# Nanobody substitutions against a Bacteroidota esterase

The starting design is a 121-residue nanobody that sits across a strand, a loop and helices of a Bacteroidota esterase. Every structure here, and every gain or loss in binding, is a computed estimate rather than a measurement.

Target: MNALCQNTLVSHLGIKVTHLAEGEVLATMPVDDRTRQPMGFLHGGASLAFAETVASIGSLLITDLEAYDIFGTQVSGNHLRSVRSGEVYARASLLHKGRSSHLWDCTISDPRGKLIASIRVVITIVKKR

Starting design: QVQLVESGGGSVQAGGSLRLSCAASGYTLTIIMIAWFRQAPGKGDERVAVIQLGNGTINYADSVKGRFTISQDNAKNTVYLQMNSLKPEDTALYYCASSTVYQPPGSYGNWGQGTQVTVSS

Backbone model:
């Protein structure tokens, strides 16, 4: 097992990718002791980390990784509905593929399709030296 | 977790050809790169070819350019290495490795057991 992948935020949050295609990524994240805030609801920060992760994965797929690095540089979101348990579902949709940045729209929904959070993510694309 | 199984190795005369297969199973949708490595007797590991599955970007080591071709069959979750104009120097254990969205780019977290290729003069 690659030691660099162990104990990462993604692994600690339990994020699992369920669909990976050009311009679209779907994933799940549990709502449990790892992702809850003190009042027992899904932490808004966990939702932001989830969206950034899913958008970053989408950018990895469409970027020549021998020539470029990618970085999440902005994550902005609105938290619309609370969730106490189960799983949440992210859908990242590519809105703009620029030479130096990608803009992703990420929605997080509950199992019934109710919108939990609406998040915009910017991924910066930088040429390797 | 991703599991990788190589096949297609064997013995061949110099100038001959072999086609290796790397079959992926498990959480294969998260794979972003598959690479072929080789280890010759008494030498370190050499990455001979790599393919990025999402965009099809391919890179070869200088030692195999023009002779080896990496390709993919998405329907079978399989990556191939077509080896032509084989030389005795190509004798090695050939194995594939994968990088997923859960590893740093250029890092390989899953490795196959390998398939032996022997090229006689």
């Amino acid at each position: 097992m690659n030691a660099l992948c162990q104990n990462t935020l993604v692994s600690h949050l339990g994020i699992k990718v369920t669909h990976l295609a050009e311009g679209e990524v779907l994933a799940t994240m549990p709502v449990d002791d790892r992702t809850r805030q003190p009042m027992g609801f899904l932490h808004g920060g966990a939702s932001l980390a989830f969206a950034e992760t899913v958008a970053s994965i989408g950018s990895l797929l469409i970027t020549d990784l021998e020539a470029y690095d990618i970085f999440g540089t902005q994550v902005s979101g609105n938290h619309l509905r609370s969730v106490r348990s189960g799983e949440v579902y992210a859908r990242a949709s590519l809105l703009h593929k620029g030479r130096s940045s990608h803009l992703w729209d990420c929605t997080i929904s509950d199992p019934r399709g109710k919108l939990i959070a609406s998040i915009r993510v910017v991924i910066t694309i930088v040429k390797k030296r | 977790q991703v599991q990788l199984v190589e096949s297609g190795g064997g013995s061949v005369q110099a100038g001959g050809s072999l086609r290796l297969s790397c079959a992926a199973s498990g959480y294969t949708l998260t794979i972003i790169m598959i690479a072929w490595f080789r280890q010759a007797p008494g030498k370190g590991d050499e990455r001979v070819a790599v393919i990025q599955l999402g965009n099809g970007t391919i890179n070869y080591a200088d030692s195999v350019k023009g002779r080896f071709t990496i390709s993919q069959d998405n329907a079978k979750n399989t990556v191939y290495l077509q080896m032509n104009s084989l030389k005795p120097e190509d004798t090695a254990l050939y194995y594939c490795a994968s990088s997923t969205v859960y590893q740093p780019p250029g890092s390989y977290g899953n490795w196959g057991q390998g398939t032996q290729v022997t090229v006689s003069s």

Numbering is sequential along each chain, not by an antibody scheme. The binder's CDR1 rests L29 on the target strand at T18 and H19, and M33 on target L65. CDR2 and framework R47 engage the target's T63–E66 loop. In CDR3, V101 meets target I57, while Y102 lies against target V10 and hydrogen-bonds to the target backbone at I15 and V17.

All substitutions are in the binder. Each variant is made from, and compared with, the running best, initially the starting design.

## Y102→L + P104→M

Q: Is Y102→L + P104→M in CDR3 expected to increase affinity?

A: No; a decrease is expected, and no reliable pose emerges. Leucine cannot make tyrosine's side-chain hydrogen bonds. P104 has no stable target contact, but methionine may loosen the loop. Either could be responsible.

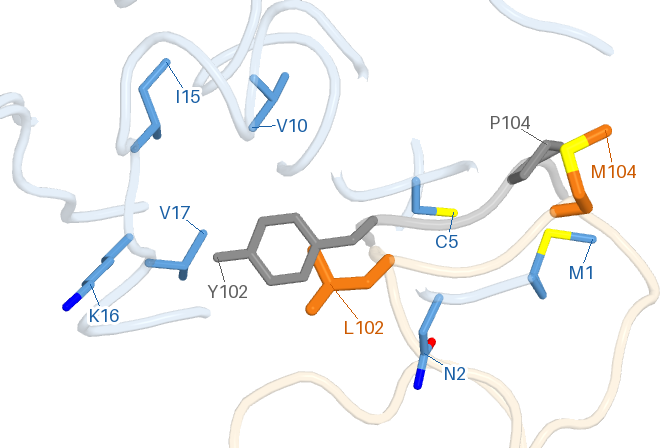
Y102→L + P104→M near target V10, I15 and V17, with old side chains gray, new ones orange and target residues blue. Throughout, dashed lines are the polar contacts of just the one model drawn; the text goes by what most predictions agree on, which may be fewer bonds.

## Y102→V

Q: True or false: Y102→V alone is predicted to cost binding.

A: True; predicted binding falls, and the pose is uncertain. Valine probably lacks both the reach to cover target V10 and the hydroxyl to bond with the target backbone.

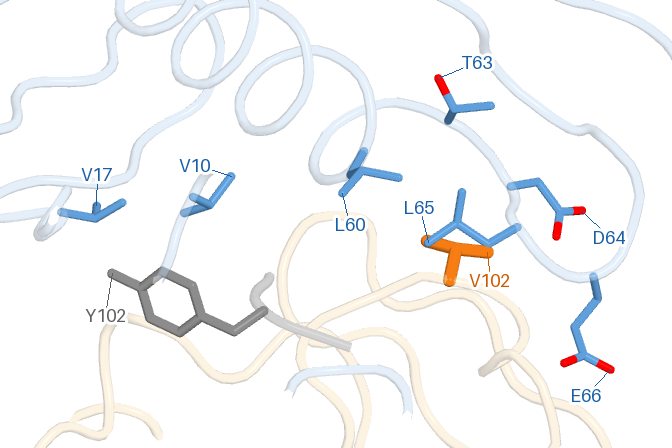
Y102→V laid onto the earlier pose, with target V10 and V17.

## Q52→T + G54→N

Q: How does Q52→T + G54→N in CDR2 change predicted binding?

A: It erodes predicted binding, leaving no dependable pose. Q52 hydrogen-bonds to the backbone of target L60, T63 and L65, which threonine may be too short to do. G54 only grazes target L61, and its share is unclear.

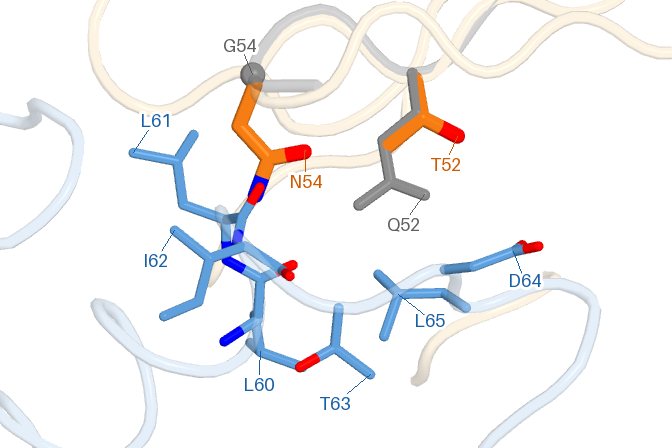
Q52→T + G54→N laid onto the earlier pose, near target L60, L61, T63 and L65.

## T57→I + Q103→G

Q: Predicted verdict on T57→I in CDR2 + Q103→G in CDR3?

A: Strongly beneficial; this becomes the running best. Threonine only brushes target D64, whereas the larger isoleucine packs against it. Position 103 has no lasting contact either way, though glycine may let CDR3 settle differently. Binder I32 also gains packing on target L65, and Y102 on target V17. The credit belongs to the pair.

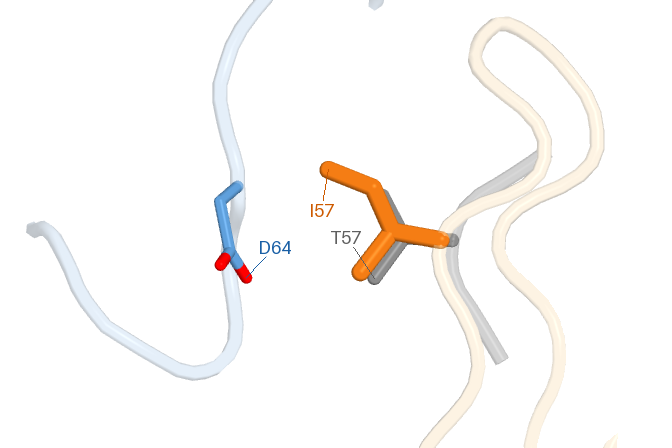
T57→I beside target D64.

## V50→I + I57→T

Q: If V50→I + I57→T in CDR2 were the only difference from the running best, would predicted binding remain the same?

A: No, it would drop sharply, with no trustworthy pose. Restoring threonine presumably gives up the packing on target D64, but added bulk at V50, which skims target E66, could also hurt.

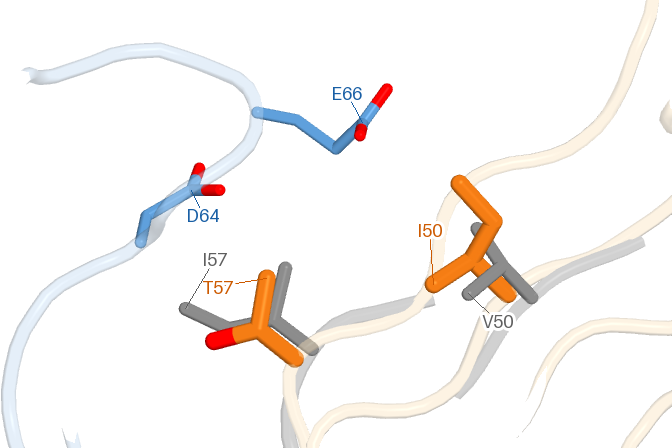
V50→I + I57→T near target D64 and E66.

## P104→V

Q: Is P104→V in CDR3 expected to increase affinity?

A: No; a large decrease is expected, and the binder cannot be placed reliably. P104 has no stable target contact to lose, so its ring may instead hold CDR3 in shape.

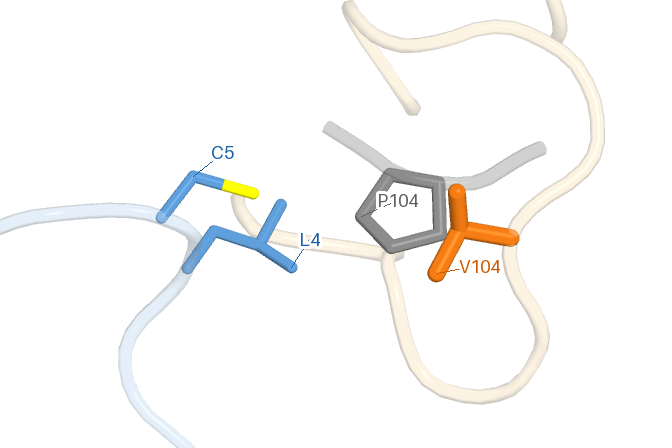
P104→V laid onto the earlier pose, near target L4 and C5.

## N55→L + Y102→Q

Q: True or false: N55→L in CDR2 + Y102→Q is predicted to cost binding.

A: True; predicted binding declines. Leucine trades N55's hydrogen bond to the target T63 backbone for packing on target I62 and T63. Glutamine merely grazes target N7 and I15, losing tyrosine's hold on V10 and V17. Binder T30 also loses its packing on V17.

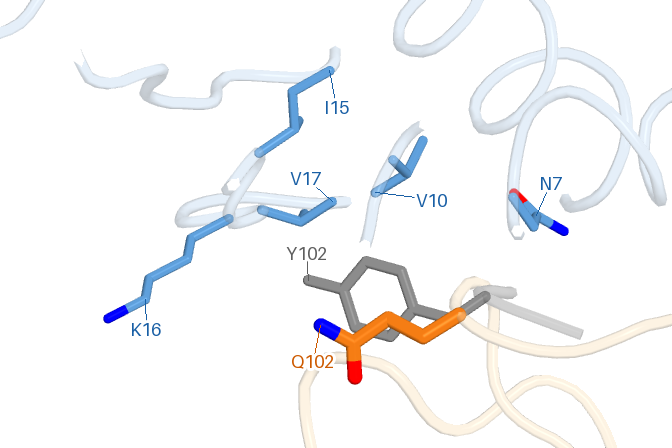
Y102→Q near target N7, V10, I15 and V17.

## Q52→I + N59→Q

Q: How does Q52→I + N59→Q in CDR2 change predicted binding?

A: It erodes predicted binding severely, and no clear pose remains. Isoleucine's side chain cannot supply Q52's hydrogen bonds, while lengthening N59 may disturb its packing on target E66.

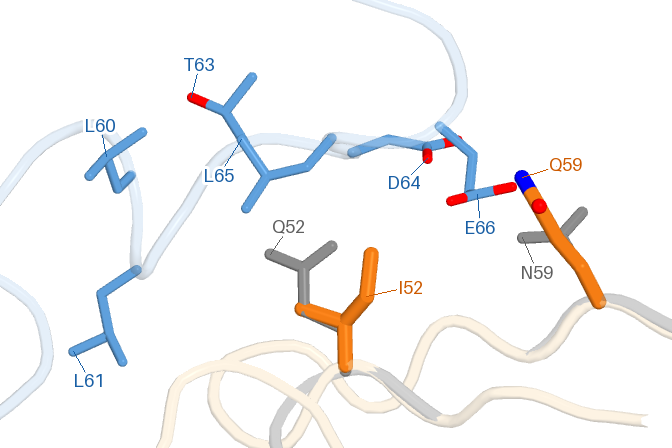
Q52→I + N59→Q laid onto the earlier pose, near target L60, T63, L65 and E66.

## L29→K + G54→N

Q: Predicted verdict on L29→K in CDR1 + G54→N?

A: Detrimental. Leucine lies along target V17, T18 and H19, whereas charged lysine only brushes L20. Binder T30's packing on V17 and Q52's bond to target L60 also disappear. N54 now packs on target L61, and V50 on target E66, apparently too little to compensate.

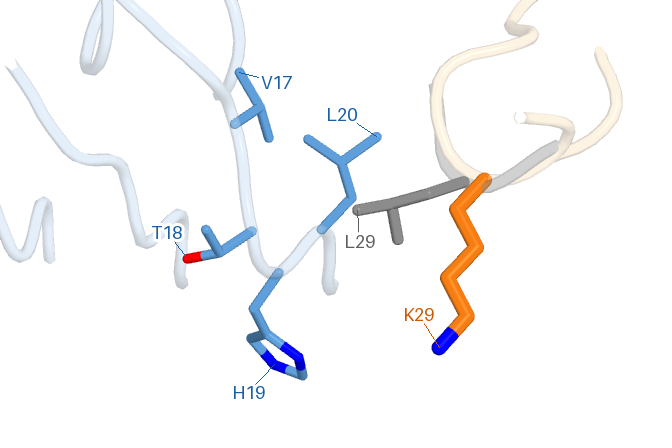
L29→K beside target V17, T18, H19 and L20.

## N55→D + G103→S

Q: If N55→D + G103→S were the only difference from the running best, would predicted binding remain the same?

A: No, it would fall steeply, without a reliable pose. Aspartate cannot donate a hydrogen bond to the target T63 backbone and brings negative charge near target D64. Serine might separately restrict CDR3.

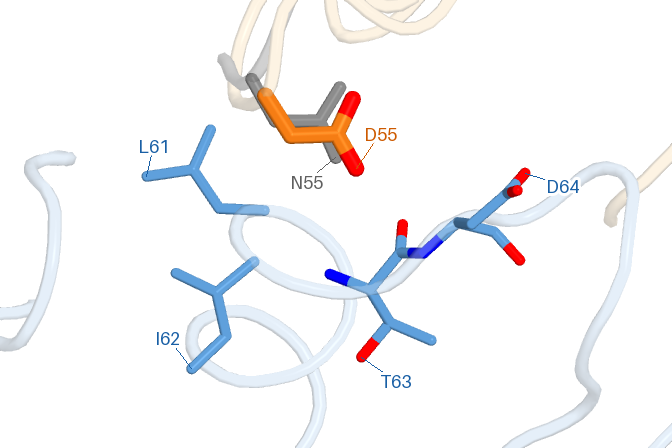
N55→D laid onto the earlier pose, near target T63 and D64.

## G54→R

Q: Is G54→R in CDR2 expected to increase affinity?

A: Yes, an increase is expected, making this the running best. Where glycine hardly reaches target L61, arginine packs against L20 and L61 and hydrogen-bonds to the L20 backbone, plausibly filling unused space. Binder Q52 exchanges its bonds to target L60 and T63 for packing and a hydrogen bond with D64.

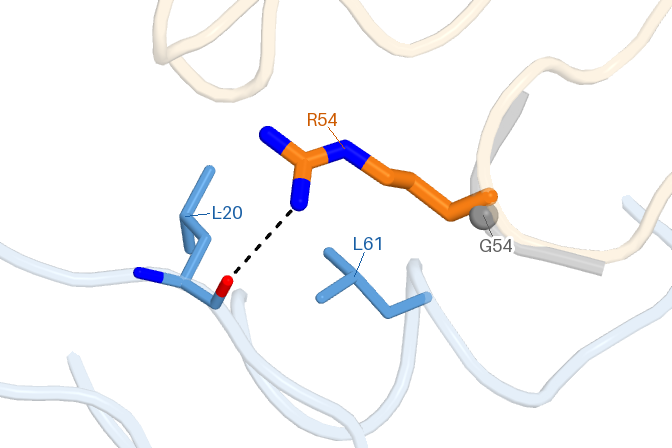
G54→R beside target L20 and L61.

## Y27→R + L29→D

Q: True or false: Y27→R + L29→D in CDR1 is predicted to cost binding.

A: True; the predicted loss is large, and the pose moves. Y27's bond to the target V17 backbone and L29's packing on target T18 and L20 give way to glancing contacts. Charged side chains seem poorly suited to the nonpolar V17 and L20 surface here.

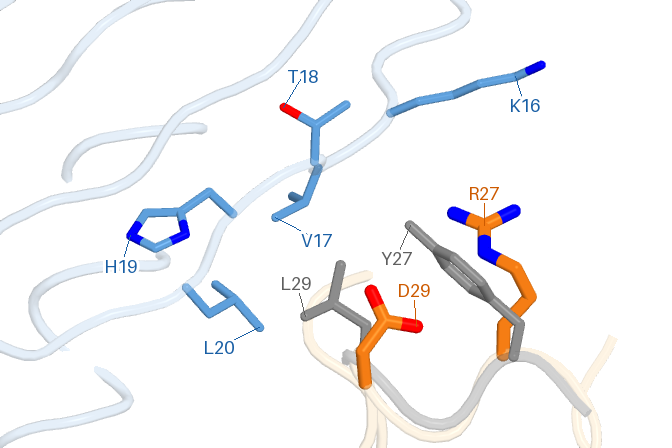
Y27→R + L29→D along target K16 to L20.

## T30→I + R54→Y

Q: How does T30→I in CDR1 + R54→Y change predicted binding?

A: It boosts predicted binding and becomes the running best. Tyrosine keeps the packing on target L20 and L61 without arginine's hydrogen bond; a ring may suit these leucines better. Position 30 only skims target V17 and L20 either way, and binder L29 loses packing on target T18. The contacts do not clearly explain the gain.

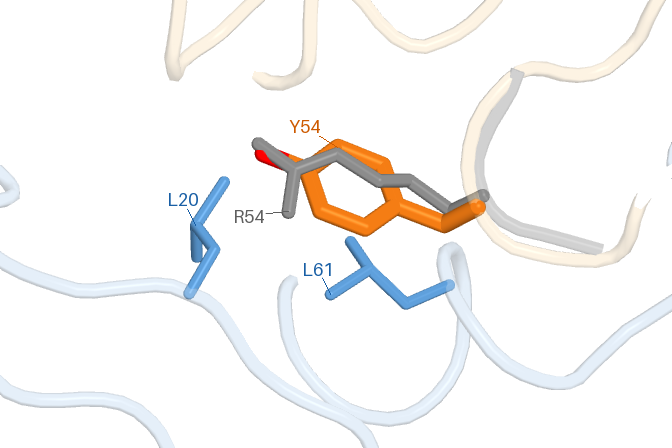
R54→Y beside target L20 and L61.

## Y108→R

Q: Predicted verdict on Y108→R in CDR3?

A: Detrimental. Neither residue stays in contact with the target, so the effect is probably indirect. Binder I32 and P105 both lose their packing on target L65, with I32 meeting L60 instead.

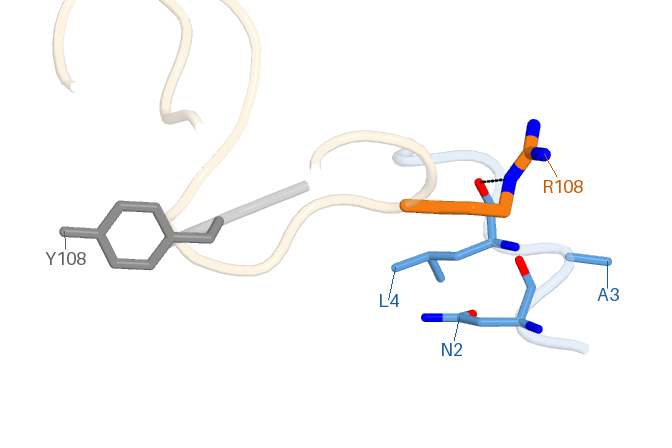
Y108→R near target N2, A3 and L4, with the old binder laid onto the new pose.

## Y27→W + Y102→W

Q: If Y27→W + Y102→W were the only difference from the running best, would predicted binding remain the same?

A: No, it would decrease. W102 spreads beyond target V10 and V17 to M1, C5 and I57, but W27 loses the packing on target K16. Neither keeps tyrosine's bond to the V17 backbone, which may matter more than extra surface.

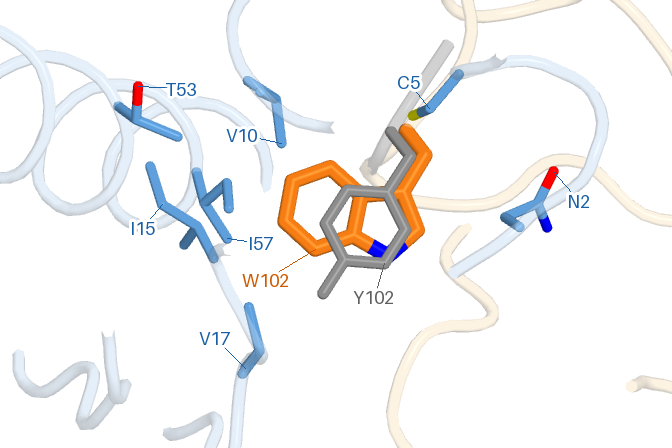
Y102→W among target C5, V10, V17 and I57.

## V101→T + Y108→R

Q: Is V101→T + Y108→R in CDR3 expected to increase affinity?

A: No; a large decrease is expected. Threonine still packs on target I57, but puts a hydroxyl against a nonpolar side chain. Binder I32 and P105 again lose target L65, and Y102 loses packing on target V17. Y108→R alone costs less, suggesting that threonine adds harm.

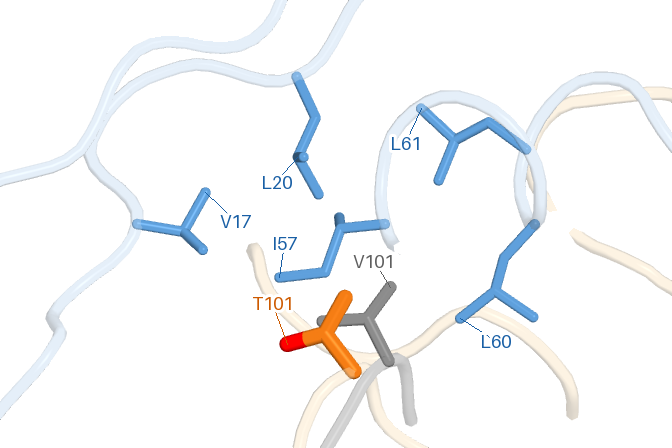
V101→T near target I57, L60 and L61.

## N55→E

Q: True or false: N55→E in CDR2 is predicted to cost binding.

A: True; predicted binding drops heavily. Glutamate packs on target I62 but loses asparagine's bond to the T63 backbone, and target D64 may repel it. Binder Q52 regains T63 but lets go of D64, and I32 loses target L65.

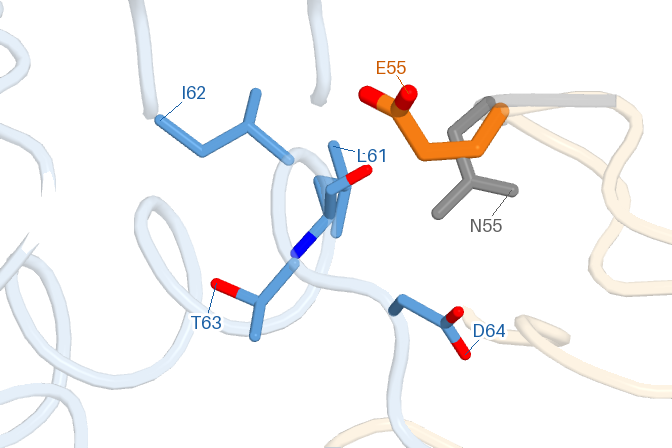
N55→E near target I62, T63 and D64.

## The final design

The overall best carries T30→I, G54→Y (by way of arginine), T57→I and Q103→G. It is predicted to bind far better than the start, with a confidently modelled interface.

Final design: QVQLVESGGGSVQAGGSLRLSCAASGYTLIIIMIAWFRQAPGKGDERVAVIQLYNGIINYADSVKGRFTISQDNAKNTVYLQMNSLKPEDTALYYCASSTVYGPPGSYGNWGQGTQVTVSS

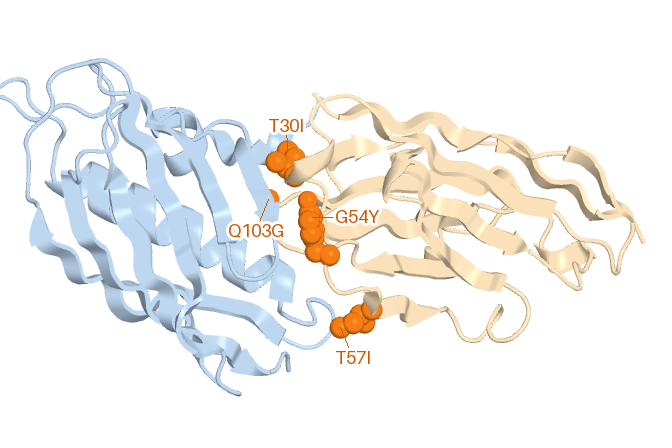
The final complex, target pale blue and binder pale orange, with side chains that differ from the start as orange spheres.

## What this target wants from a binder

Along the target strand, the predictions favor tyrosines at binder positions 27 and 102, both bonding to the V17 backbone, and leucine at 29. Target L20 and L61 favor a large side chain at binder 54, and target I57 a nonpolar valine at 101.

At the target's T63–E66 loop, they favor neutral amides, Q52 and N55, for hydrogen bonding. Around these, binder I57 packs on D64, binder I32, M33 and P105 cover L65, and R47 forms a salt bridge with E66.

The predictions disfavor acids at binder 55, charges at 29 and replacements for Y102, though much of this evidence comes from paired substitutions. They also favor keeping P104 and Y108, which seem to support the interface without steadily touching the target.